# Fitting an antibody to a DUF1150 family protein

How does an antibody cover a surface where oily side chains lie among charges, amides and exposed backbone? Burying hydrocarbon is favorable, but a polar group stripped of water needs a new partner. Our target, a DUF1150 family protein from Rhodobacterales, poses this problem across helices, strands and loops.

Target sequence: MAEPRETRIDQIDQVPRIVYVRAVDKAALPQDLQEATADIPAPYSLHAPDGERLAIVRDQKLAFLLARQNDLTPVYVN

Starting antibody Fv: VH: QVQLQESGPGLVKPSQTLSLTCSFSGFSFFLKLYRYGWIRQPSGKGLEWLAYIQGGGRIYYNPSLKSRLTISKDTSKNQVSLKITSVTAADTAVYFCARELQEEGFYWGQGTLVTVSS VL: DIQMTQSTSSLSASVGDRVTITCRASQRIDGLLAWYQQKPGKAVKLLIYYTKYRRSGVPSRFSGSGSGTDYTLTISSLQQEDFATYFCQQSFSSRHTFGQGTKLEIK

Computed backbone of the complex, before any changes:
């Protein structure tokens, strides 16, 4: 099923959880993420409440759609 | 930049288990909402989604095949594996691994042919 | 499941033609639709995502449009290398589904 070490997200009940959508400063990303986003002018990230980056997407609308498709409640933060 | 490489047996006898492995390169596998999975295409036919696994471990199976499918990941090797039990000639297809780039759709491997001899 | 229908299974055209391929969803999908190109025995390539955005490296002759349930892929001036099968795919639901494909044959 899931790997033994990383089962936390798949064990969560179905109550909606908040995730934060934030515009990304590409220069502040780790280098391999800078390379992976080179063709994205103004990317956005989704973050868990503990700060973990869950995804990087091309724009804010897609960040909200992805969150809702995963039963998460997105909130934009500056 | 993202590379996907399927590995499979080529030929499998009926009633046996088909095992497939996909090796990924790229950092995005570690992001928990990304999906990695398997799609197959019988000769001259359409595409059939089989299974996805997310970086965070959540699994999705095609309901019509769920009883025969097992998908797993090994994050340390950037690998995703699929097993299909009790294969028949209907399981003969090209098998593609794929990585979802969020709502941008999927990047696909080159595919590996698996033939079930009957 | 959301059914994706490509009403034309095969289409013949000449180099230089403008070609339109259509895809219809069984319910609204809010523009969450991608187009793929497949050549025999080769990896499937993503062309267009979210209805209209061209993936990096895809020639500008490819464009997408649509809304609600009706979507199109347009090739503005067909080239010899565009001989392929084209699939649409929805990502509105977690159970992503594909159209049956439209085979483009160049005369």
């Amino acid at each position: 099923m899931a790997e033994p070490r990383e089962t936390r997200i798949d064990q969560i009940d179905q109550v909606p959880r908040i995730v934060y959508v934030r515009a990304v400063d590409k220069a502040a990303l780790p280098q391999d993420l800078q390379e992976a986003t080179a063709d994205i002018p103004a990317p956005y990230s989704l973050h868990a409440p503990d700060g973990e980056r869950l995804a990087i997407v091309r724009d804010q609308k897609l960040a909200f759609l992805l969150a809702r498709q995963n039963d998460l409640t997105p909130v934009y933060v500056n | 930049q993202v590379q996907l490489q399927e590995s499979g047996p080529g030929l499998v006898k009926p009633s046996q288990t088909l095992s497939l492995t996909c090796s990924f390169s790229g950092f995005s596998f570690f992001l928990k909402l990304y999906r990695y999975g398997w799609i197959r295409q019988p000769s001259g036919k359409g595409l059939e989604w089989l299974a996805y696994i997310q970086g965070g471990g959540r699994i999705y199976y095609n309901p019509s095949l769920k009883s025969r499918l097992t998908i797993s990941k090994d994050t340390s090797k950037n690998q995703v594996s699929l097993k299909i039990t009790s294969v028949t000639a209907a399981d003969t297809a090209v098998y593609f691994c794929a990585r979802e780039l969020q709502e941008e759709g999927f990047y696909w491997g080159q595919g590996t042919l698996v033939t079930v001899s009957s | 499941d959301i059914q994706m229908t490509q009403s034309t299974s095969s289409l013949s055209a000449s180099v230089g033609d403008r070609v339109t391929i259509t895809c219809r969803a069984s319910q609204r999908i809010d523009g969450l639709l991608a187009w793929y190109q497949q050549k025999p025995g080769k990896a499937v390539k993503l062309l267009i995502y979210y209805t209209k955005y061209r993936r990096s490296g895809v020639p500008s002759r490819f464009s997408g449009s649509g809304s609600g349930t009706d979507y199109t892929l347009t090739i503005s001036s067909l080239q010899q290398e565009d001989f392929a099968t084209y699939f649409c795919q929805q990502s509105f639901s977690s159970r992503h589904t594909f159209g049956q494909g439209t085979k483009l044959e160049i005369k």

Numbering is sequential along each chain. All structures here are computed, and every verdict on binding comes from prediction rather than measurement.

Initially, heavy-chain CDR-H1 lies against target strand residues Leu54 and Ala55, while CDR-H3 and the light chain meet the target's helical Leu62, Leu65 and Leu66. Each step makes substitutions in the parent, the best design so far.

## Step 1

Problem: What follows from heavy-chain Gln102Thr in CDR-H3 with light-chain Leu32Ile in CDR-L1?

Solution: Predicted binding is about the same, so the parent stays. The shorter threonine gives up glutamine's packing on target Val57 and Leu66, while isoleucine still covers target Leu65. The pose shifts, perhaps offsetting the loss.

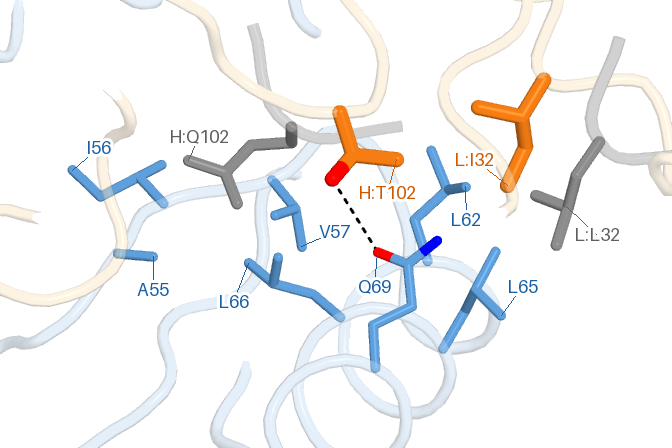
Heavy-chain Gln102Thr and light-chain Leu32Ile, old side chains gray and new orange, with target residues including Val57, Leu65 and Leu66 in blue. In every panel, a dashed line is a polar contact in that particular model; only those that persist from model to model count as bonds in the text.

## Step 2

Problem: How does heavy-chain Phe30Ser/Glu104Arg, in CDR-H1 and CDR-H3, fare?

Solution: The modelled interface improves, and this becomes the parent. Ser30 grazes target Glu52 and Arg53, whereas phenylalanine has no steady partner. Position 104 reverses charge without a steady contact before or after. The pose shifts and heavy-chain Leu31 gains packing on target Leu54, so the benefit may be indirect.

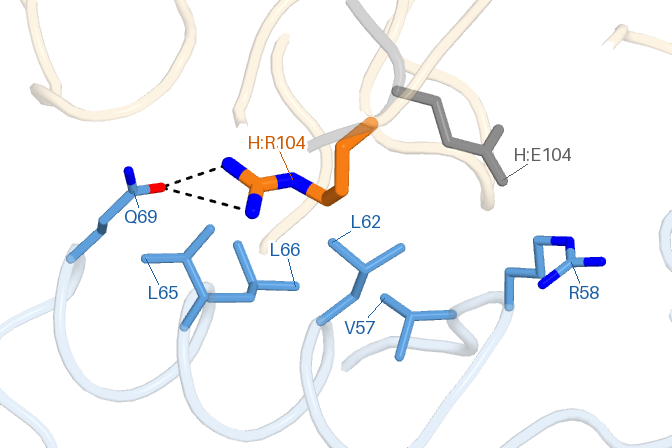
Heavy-chain Glu104Arg, shown with target Arg58, Leu62, Leu66 and Gln69.

## Step 3

Problem: What about light-chain Tyr50Glu/Arg95Asn, in CDR-L2 and CDR-L3?

Solution: Predicted affinity hardly moves, and neither substitution is kept. Tyr50 only brushes target Asp59 and Lys61; in a shifted pose, Glu50 forms a salt bridge with target Arg58 and rests against Leu62. Position 95 loses its contact with target Glu6, so gain and loss may cancel.

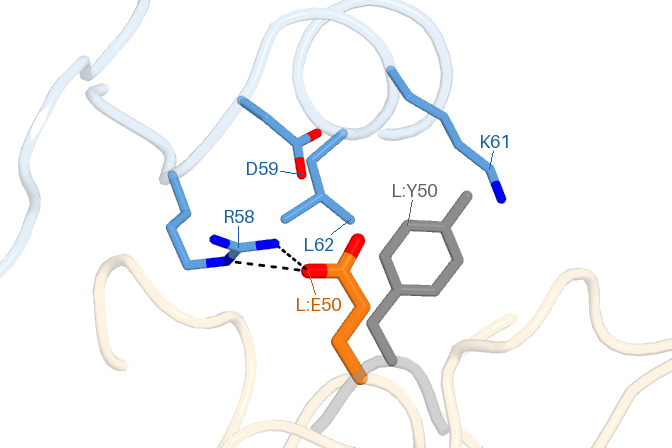
Light-chain Tyr50Glu, shown with target Arg58, Asp59, Lys61 and Leu62.

## Step 4

Problem: What happens with heavy-chain Leu33Met/Gly57Ile, in CDR-H1 and CDR-H2, plus light-chain Ser56Asn in CDR-L2?

Solution: The modelled interaction gets weaker, and the parent stands. Met33 keeps leucine's contacts and also reaches target Leu46, while Ile57 and Asn56 merely skim the target. However, heavy-chain Lys32 loses its backbone hydrogen bond to target Leu54. The longer methionine may disturb that pairing, though its effect is not isolated.

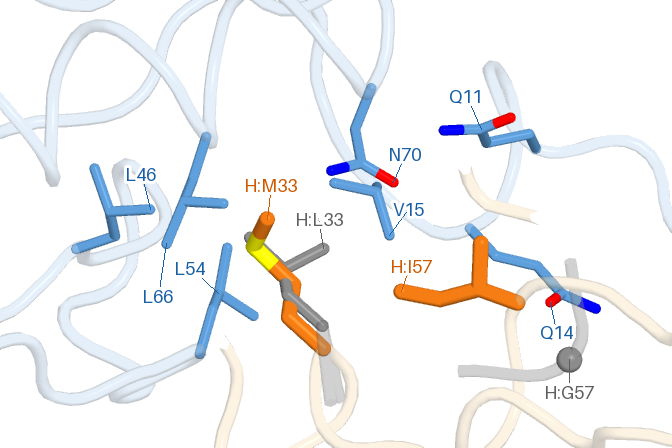
Heavy-chain Leu33Met/Gly57Ile, shown with target Gln11, Leu46, Leu54 and Leu66.

## Step 5

Problem: Where does heavy-chain Phe29Lys/Arg58Lys/Glu103Pro, one substitution in each heavy-chain CDR, take us?

Solution: Predicted binding is stronger, and all three carry forward. As the pose shifts, position 103 trades contact with target Arg58 for packing against Val57 and Leu66, a patch that plausibly suits proline's nonpolar ring. Position 29 still has no steady partner, and heavy-chain position 58 loses its salt bridge to target Asp71. Light-chain Tyr50 and Tyr53 also gain contacts, so proline cannot take sole credit.

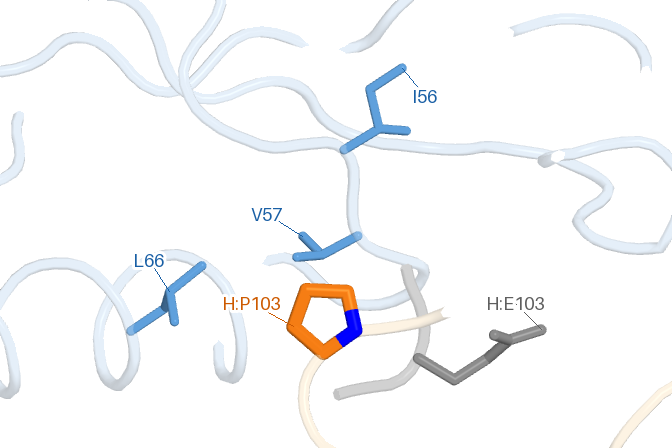
Heavy-chain Glu103Pro, with the old binder laid onto the new pose, beside target Ile56, Val57 and Leu66.

## Step 6

Problem: What do we expect from heavy-chain Arg104Tyr with light-chain Ser56Asn?

Solution: Predicted affinity is higher, giving a new parent. Arg104, which by now lies against target Leu66 and hydrogen-bonds to Gln69, gives way to a tyrosine that does both and adds packing on target Leu62 and Gln69. An aromatic ring with a polar tip probably suits this leucine-rich helix better than a charge does. Asn56 simply preserves serine's contacts with target Asp39.

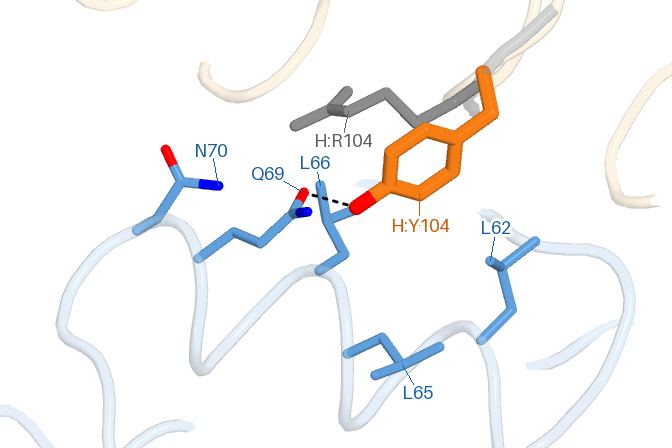
Heavy-chain Arg104Tyr, shown with target Leu62, Leu66 and Gln69.

## Step 7

Problem: How does the design respond to heavy-chain Leu33Asp with light-chain Tyr50His?

Solution: The modelled interface deteriorates sharply, and both are discarded. No reliable pose emerges, so we can reason only from the parent. There, Leu33 nestles among target Leu54, Ala55, Leu66 and Asn70, and Tyr50 covers target Leu62 and Leu65. Burying aspartate's charge is likely costly, and histidine may add to the loss.

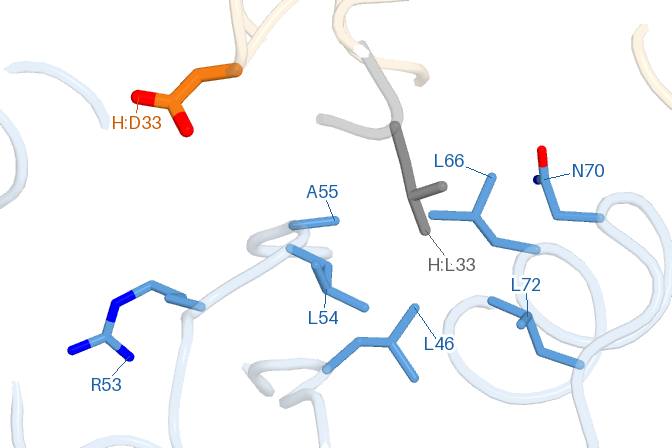
Heavy-chain Leu33Asp, laid onto the parent's pose, with target Leu54, Ala55, Leu66 and Asn70.

## Step 8

Problem: What does light-chain Asp30Ala/Leu32Ser do in CDR-L1?

Solution: Predicted binding is much weaker, so we keep the parent. Ala30 still touches target Leu65, but the small, polar Ser32 scarcely reaches it, suggesting that leucine's nonpolar bulk matters. Losses spread further, including the backbone hydrogen bond from light-chain Ser91 to target Gln69.

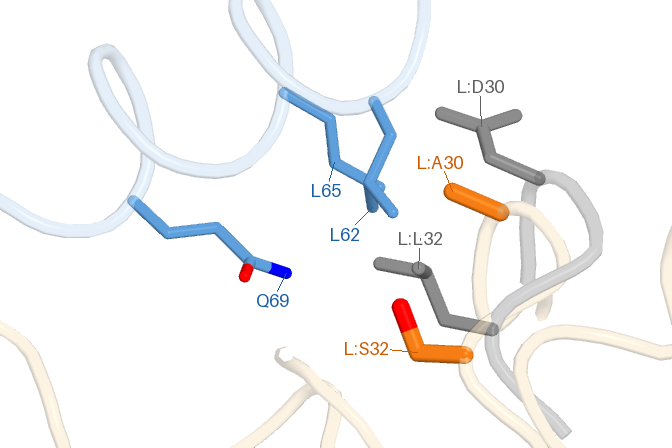
Light-chain Asp30Ala/Leu32Ser, shown with target Leu62, Leu65 and Gln69.

## Step 9

Problem: What if two tyrosines change, through heavy-chain Tyr34Ser in CDR-H1 and light-chain Tyr53Trp in CDR-L2?

Solution: Predicted affinity is lower, and the tyrosines stay. Ser34 loses both the packing on target Ala55 and the hydrogen bond to the backbone of target Ile56. Trp53 still lies against target Arg58 but lacks the hydroxyl that bonds to Asp59. Either loss could be responsible.

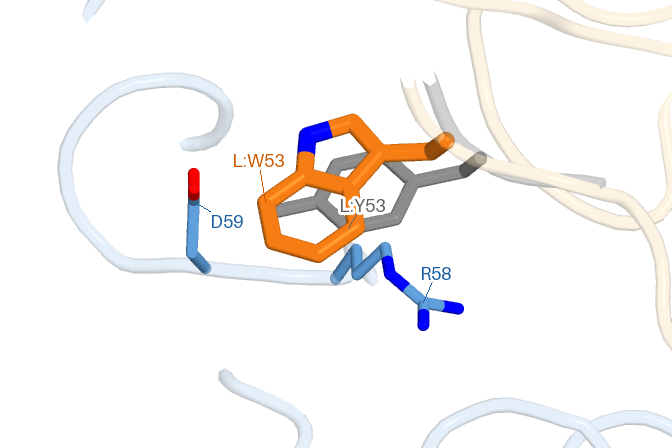
Light-chain Tyr53Trp, shown with target Arg58 and Asp59.

## Step 10

Problem: How does light-chain Leu32Ile/Ser91Asn, in CDR-L1 and CDR-L3, compare?

Solution: The modelled interaction is essentially unchanged, and the parent remains. Isoleucine again preserves packing on target Leu65. Asn91 only brushes target Gln69, losing the backbone hydrogen bond, which therefore seems dispensable here.

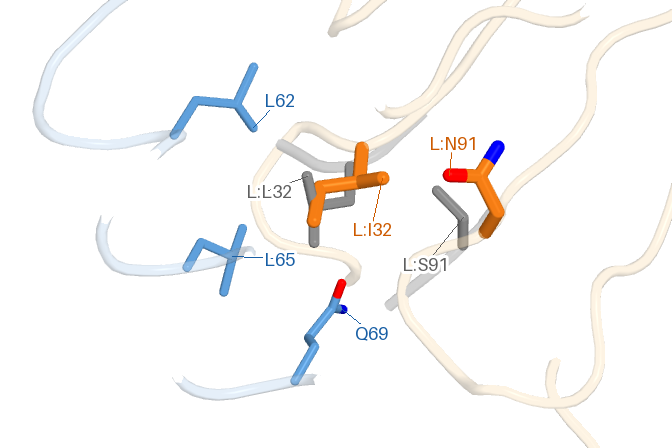
Light-chain Leu32Ile/Ser91Asn, shown with target Leu62, Leu65 and Gln69.

## Step 11

Problem: What comes of heavy-chain Leu31Val/Gln54Ser, in CDR-H1 and CDR-H2?

Solution: The modelled interaction gets far weaker, and the pair is dropped. Ser54 retains the hydrogen bond to target Asn70, but Val31 loses leucine's packing along target Arg53, Leu54 and Ala55. Valine's shorter reach is the likelier cause, although contacts with target Asp39 and Ile40 also lapse elsewhere.

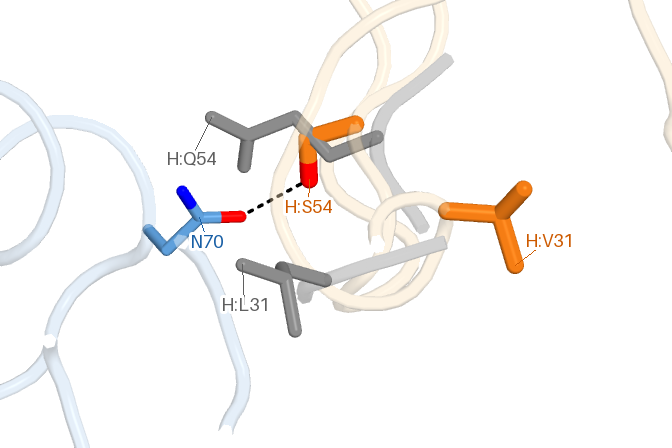
Heavy-chain Leu31Val/Gln54Ser, with the old binder laid onto the new pose, beside target Asn70.

## Step 12

Problem: What is the effect of heavy-chain Tyr34Trp/Gln102Arg?

Solution: Predicted affinity is far lower, so neither is adopted. Trp34 lies against target Ala55 and Ile56 but loses tyrosine's hydrogen bond. Arg102 exchanges packing on target Ile40 for a hydrogen bond to the Ala36 backbone and a salt bridge with Asp39. Meanwhile, light-chain Arg55 loses its own bridge to that aspartate, and light-chain Tyr53 its bond to target Asp59. New contacts may thus displace existing ones.

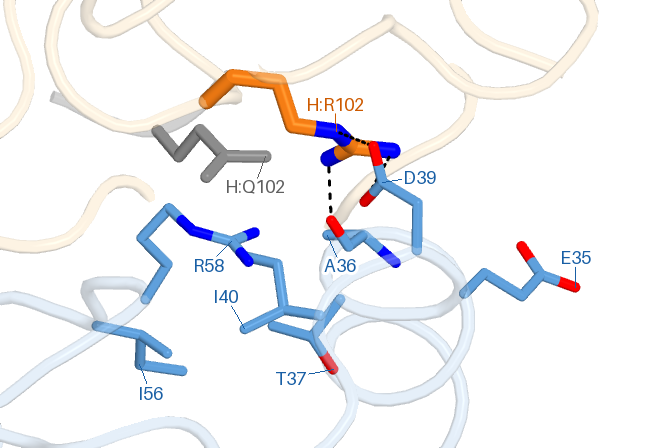
Heavy-chain Gln102Arg, shown with target Ala36, Asp39 and Ile40.

## Step 13

Problem: How does heavy-chain Leu33Ile/Tyr104Thr with light-chain Tyr53Arg turn out?

Solution: Predicted binding is much weaker, leaving the parent in place. The pose is too uncertain for contacts to explain why. Isoleucine's branching may fit poorly beside target Leu54, threonine may fall short of the helix, and arginine may repel target Arg58.

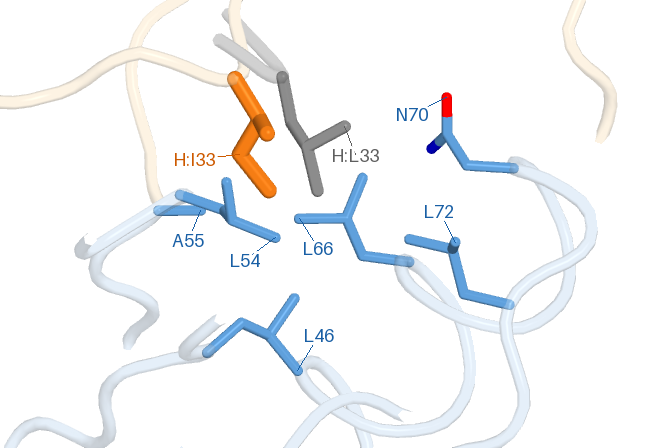
Heavy-chain Leu33Ile, laid onto the parent's pose, with target Leu54, Ala55, Leu66 and Asn70.

## Step 14

Problem: What does light-chain Arg55Glu/Asn56Ser do in CDR-L2?

Solution: The modelled interface holds about level, and the parent is retained. Reversing the charge removes the salt bridge to target Asp39, while Ser56 still hydrogen-bonds to that residue. The bridge apparently contributes little, perhaps because water competes for both charges.

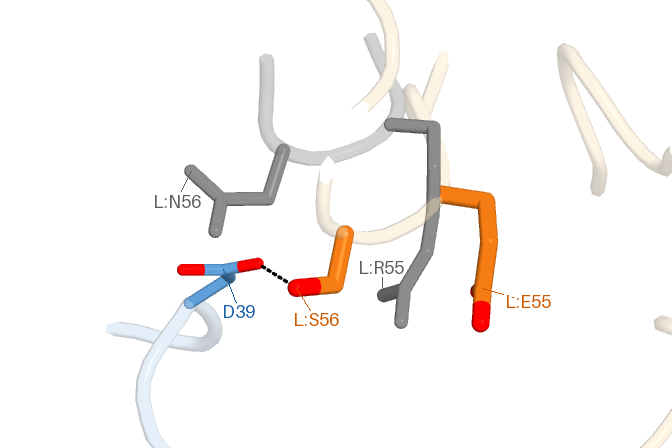
Light-chain Arg55Glu/Asn56Ser, shown with target Asp39.

## Step 15

Problem: What results from heavy-chain Leu33Met/Tyr104Glu?

Solution: The modelled interface deteriorates greatly, and both are set aside. Met33 again keeps leucine's contacts and adds target Leu46. In a shifted pose, Glu104 abandons target Leu62, Leu66 and Gln69 and only grazes Val57 and Arg58. A carboxylate probably suits those leucines poorly, though methionine may share the blame.

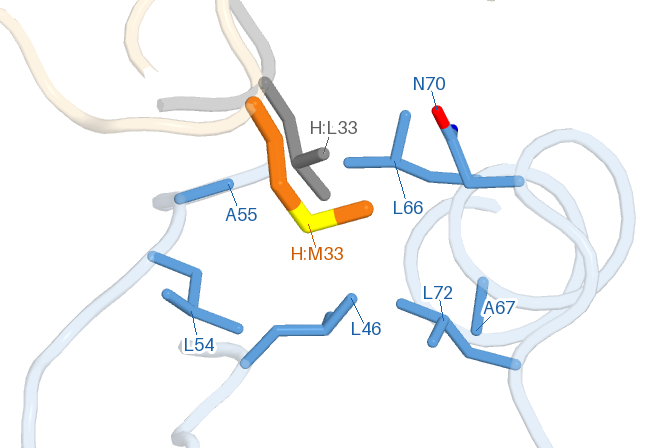
Heavy-chain Leu33Met, shown with target Leu46, Leu54, Leu66 and Asn70.

## What this target wants

The best design comes from step 6, with predicted binding far stronger than at the start. It carries heavy-chain Phe29Lys/Phe30Ser/Arg58Lys/Glu103Pro/Glu104Tyr and light-chain Ser56Asn.

Final design: VH: QVQLQESGPGLVKPSQTLSLTCSFSGFSKSLKLYRYGWIRQPSGKGLEWLAYIQGGGKIYYNPSLKSRLTISKDTSKNQVSLKITSVTAADTAVYFCARELQPYGFYWGQGTLVTVSS VL: DIQMTQSTSSLSASVGDRVTITCRASQRIDGLLAWYQQKPGKAVKLLIYYTKYRRNGVPSRFSGSGSGTDYTLTISSLQQEDFATYFCQQSFSSRHTFGQGTKLEIK

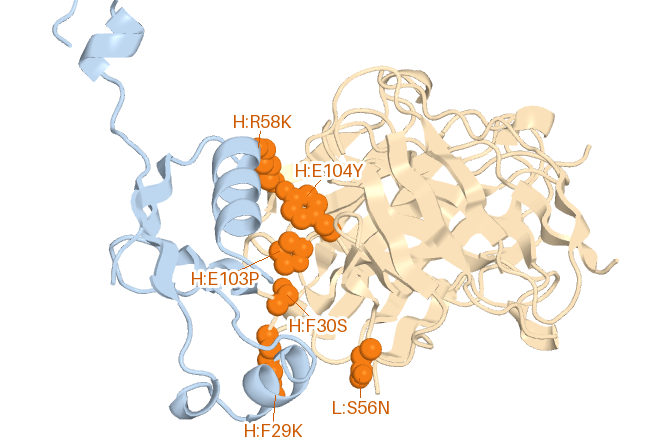
The whole final complex, target pale blue and binder pale orange, with side chains that differ from the start as orange spheres.

Because substitutions come in groups, preferences at single positions remain inferences. Along the target's Leu54 to Ile56 strand, the predictions favor heavy-chain Leu31 and Leu33 for nonpolar packing, and heavy-chain Tyr34 for packing plus a hydrogen bond. Over the leucine-rich helix, they favor heavy-chain Pro103 and Tyr104, with leucine or isoleucine at light-chain position 32. The salt bridge to target Asp39 appears optional.

They disfavor combinations that put acidic residues at heavy-chain positions 33 or 104, reshape heavy-chain Leu33, shorten heavy-chain Leu31 or light-chain Leu32, or remove the hydrogen-bonding tyrosines at heavy-chain 34 and light-chain 53.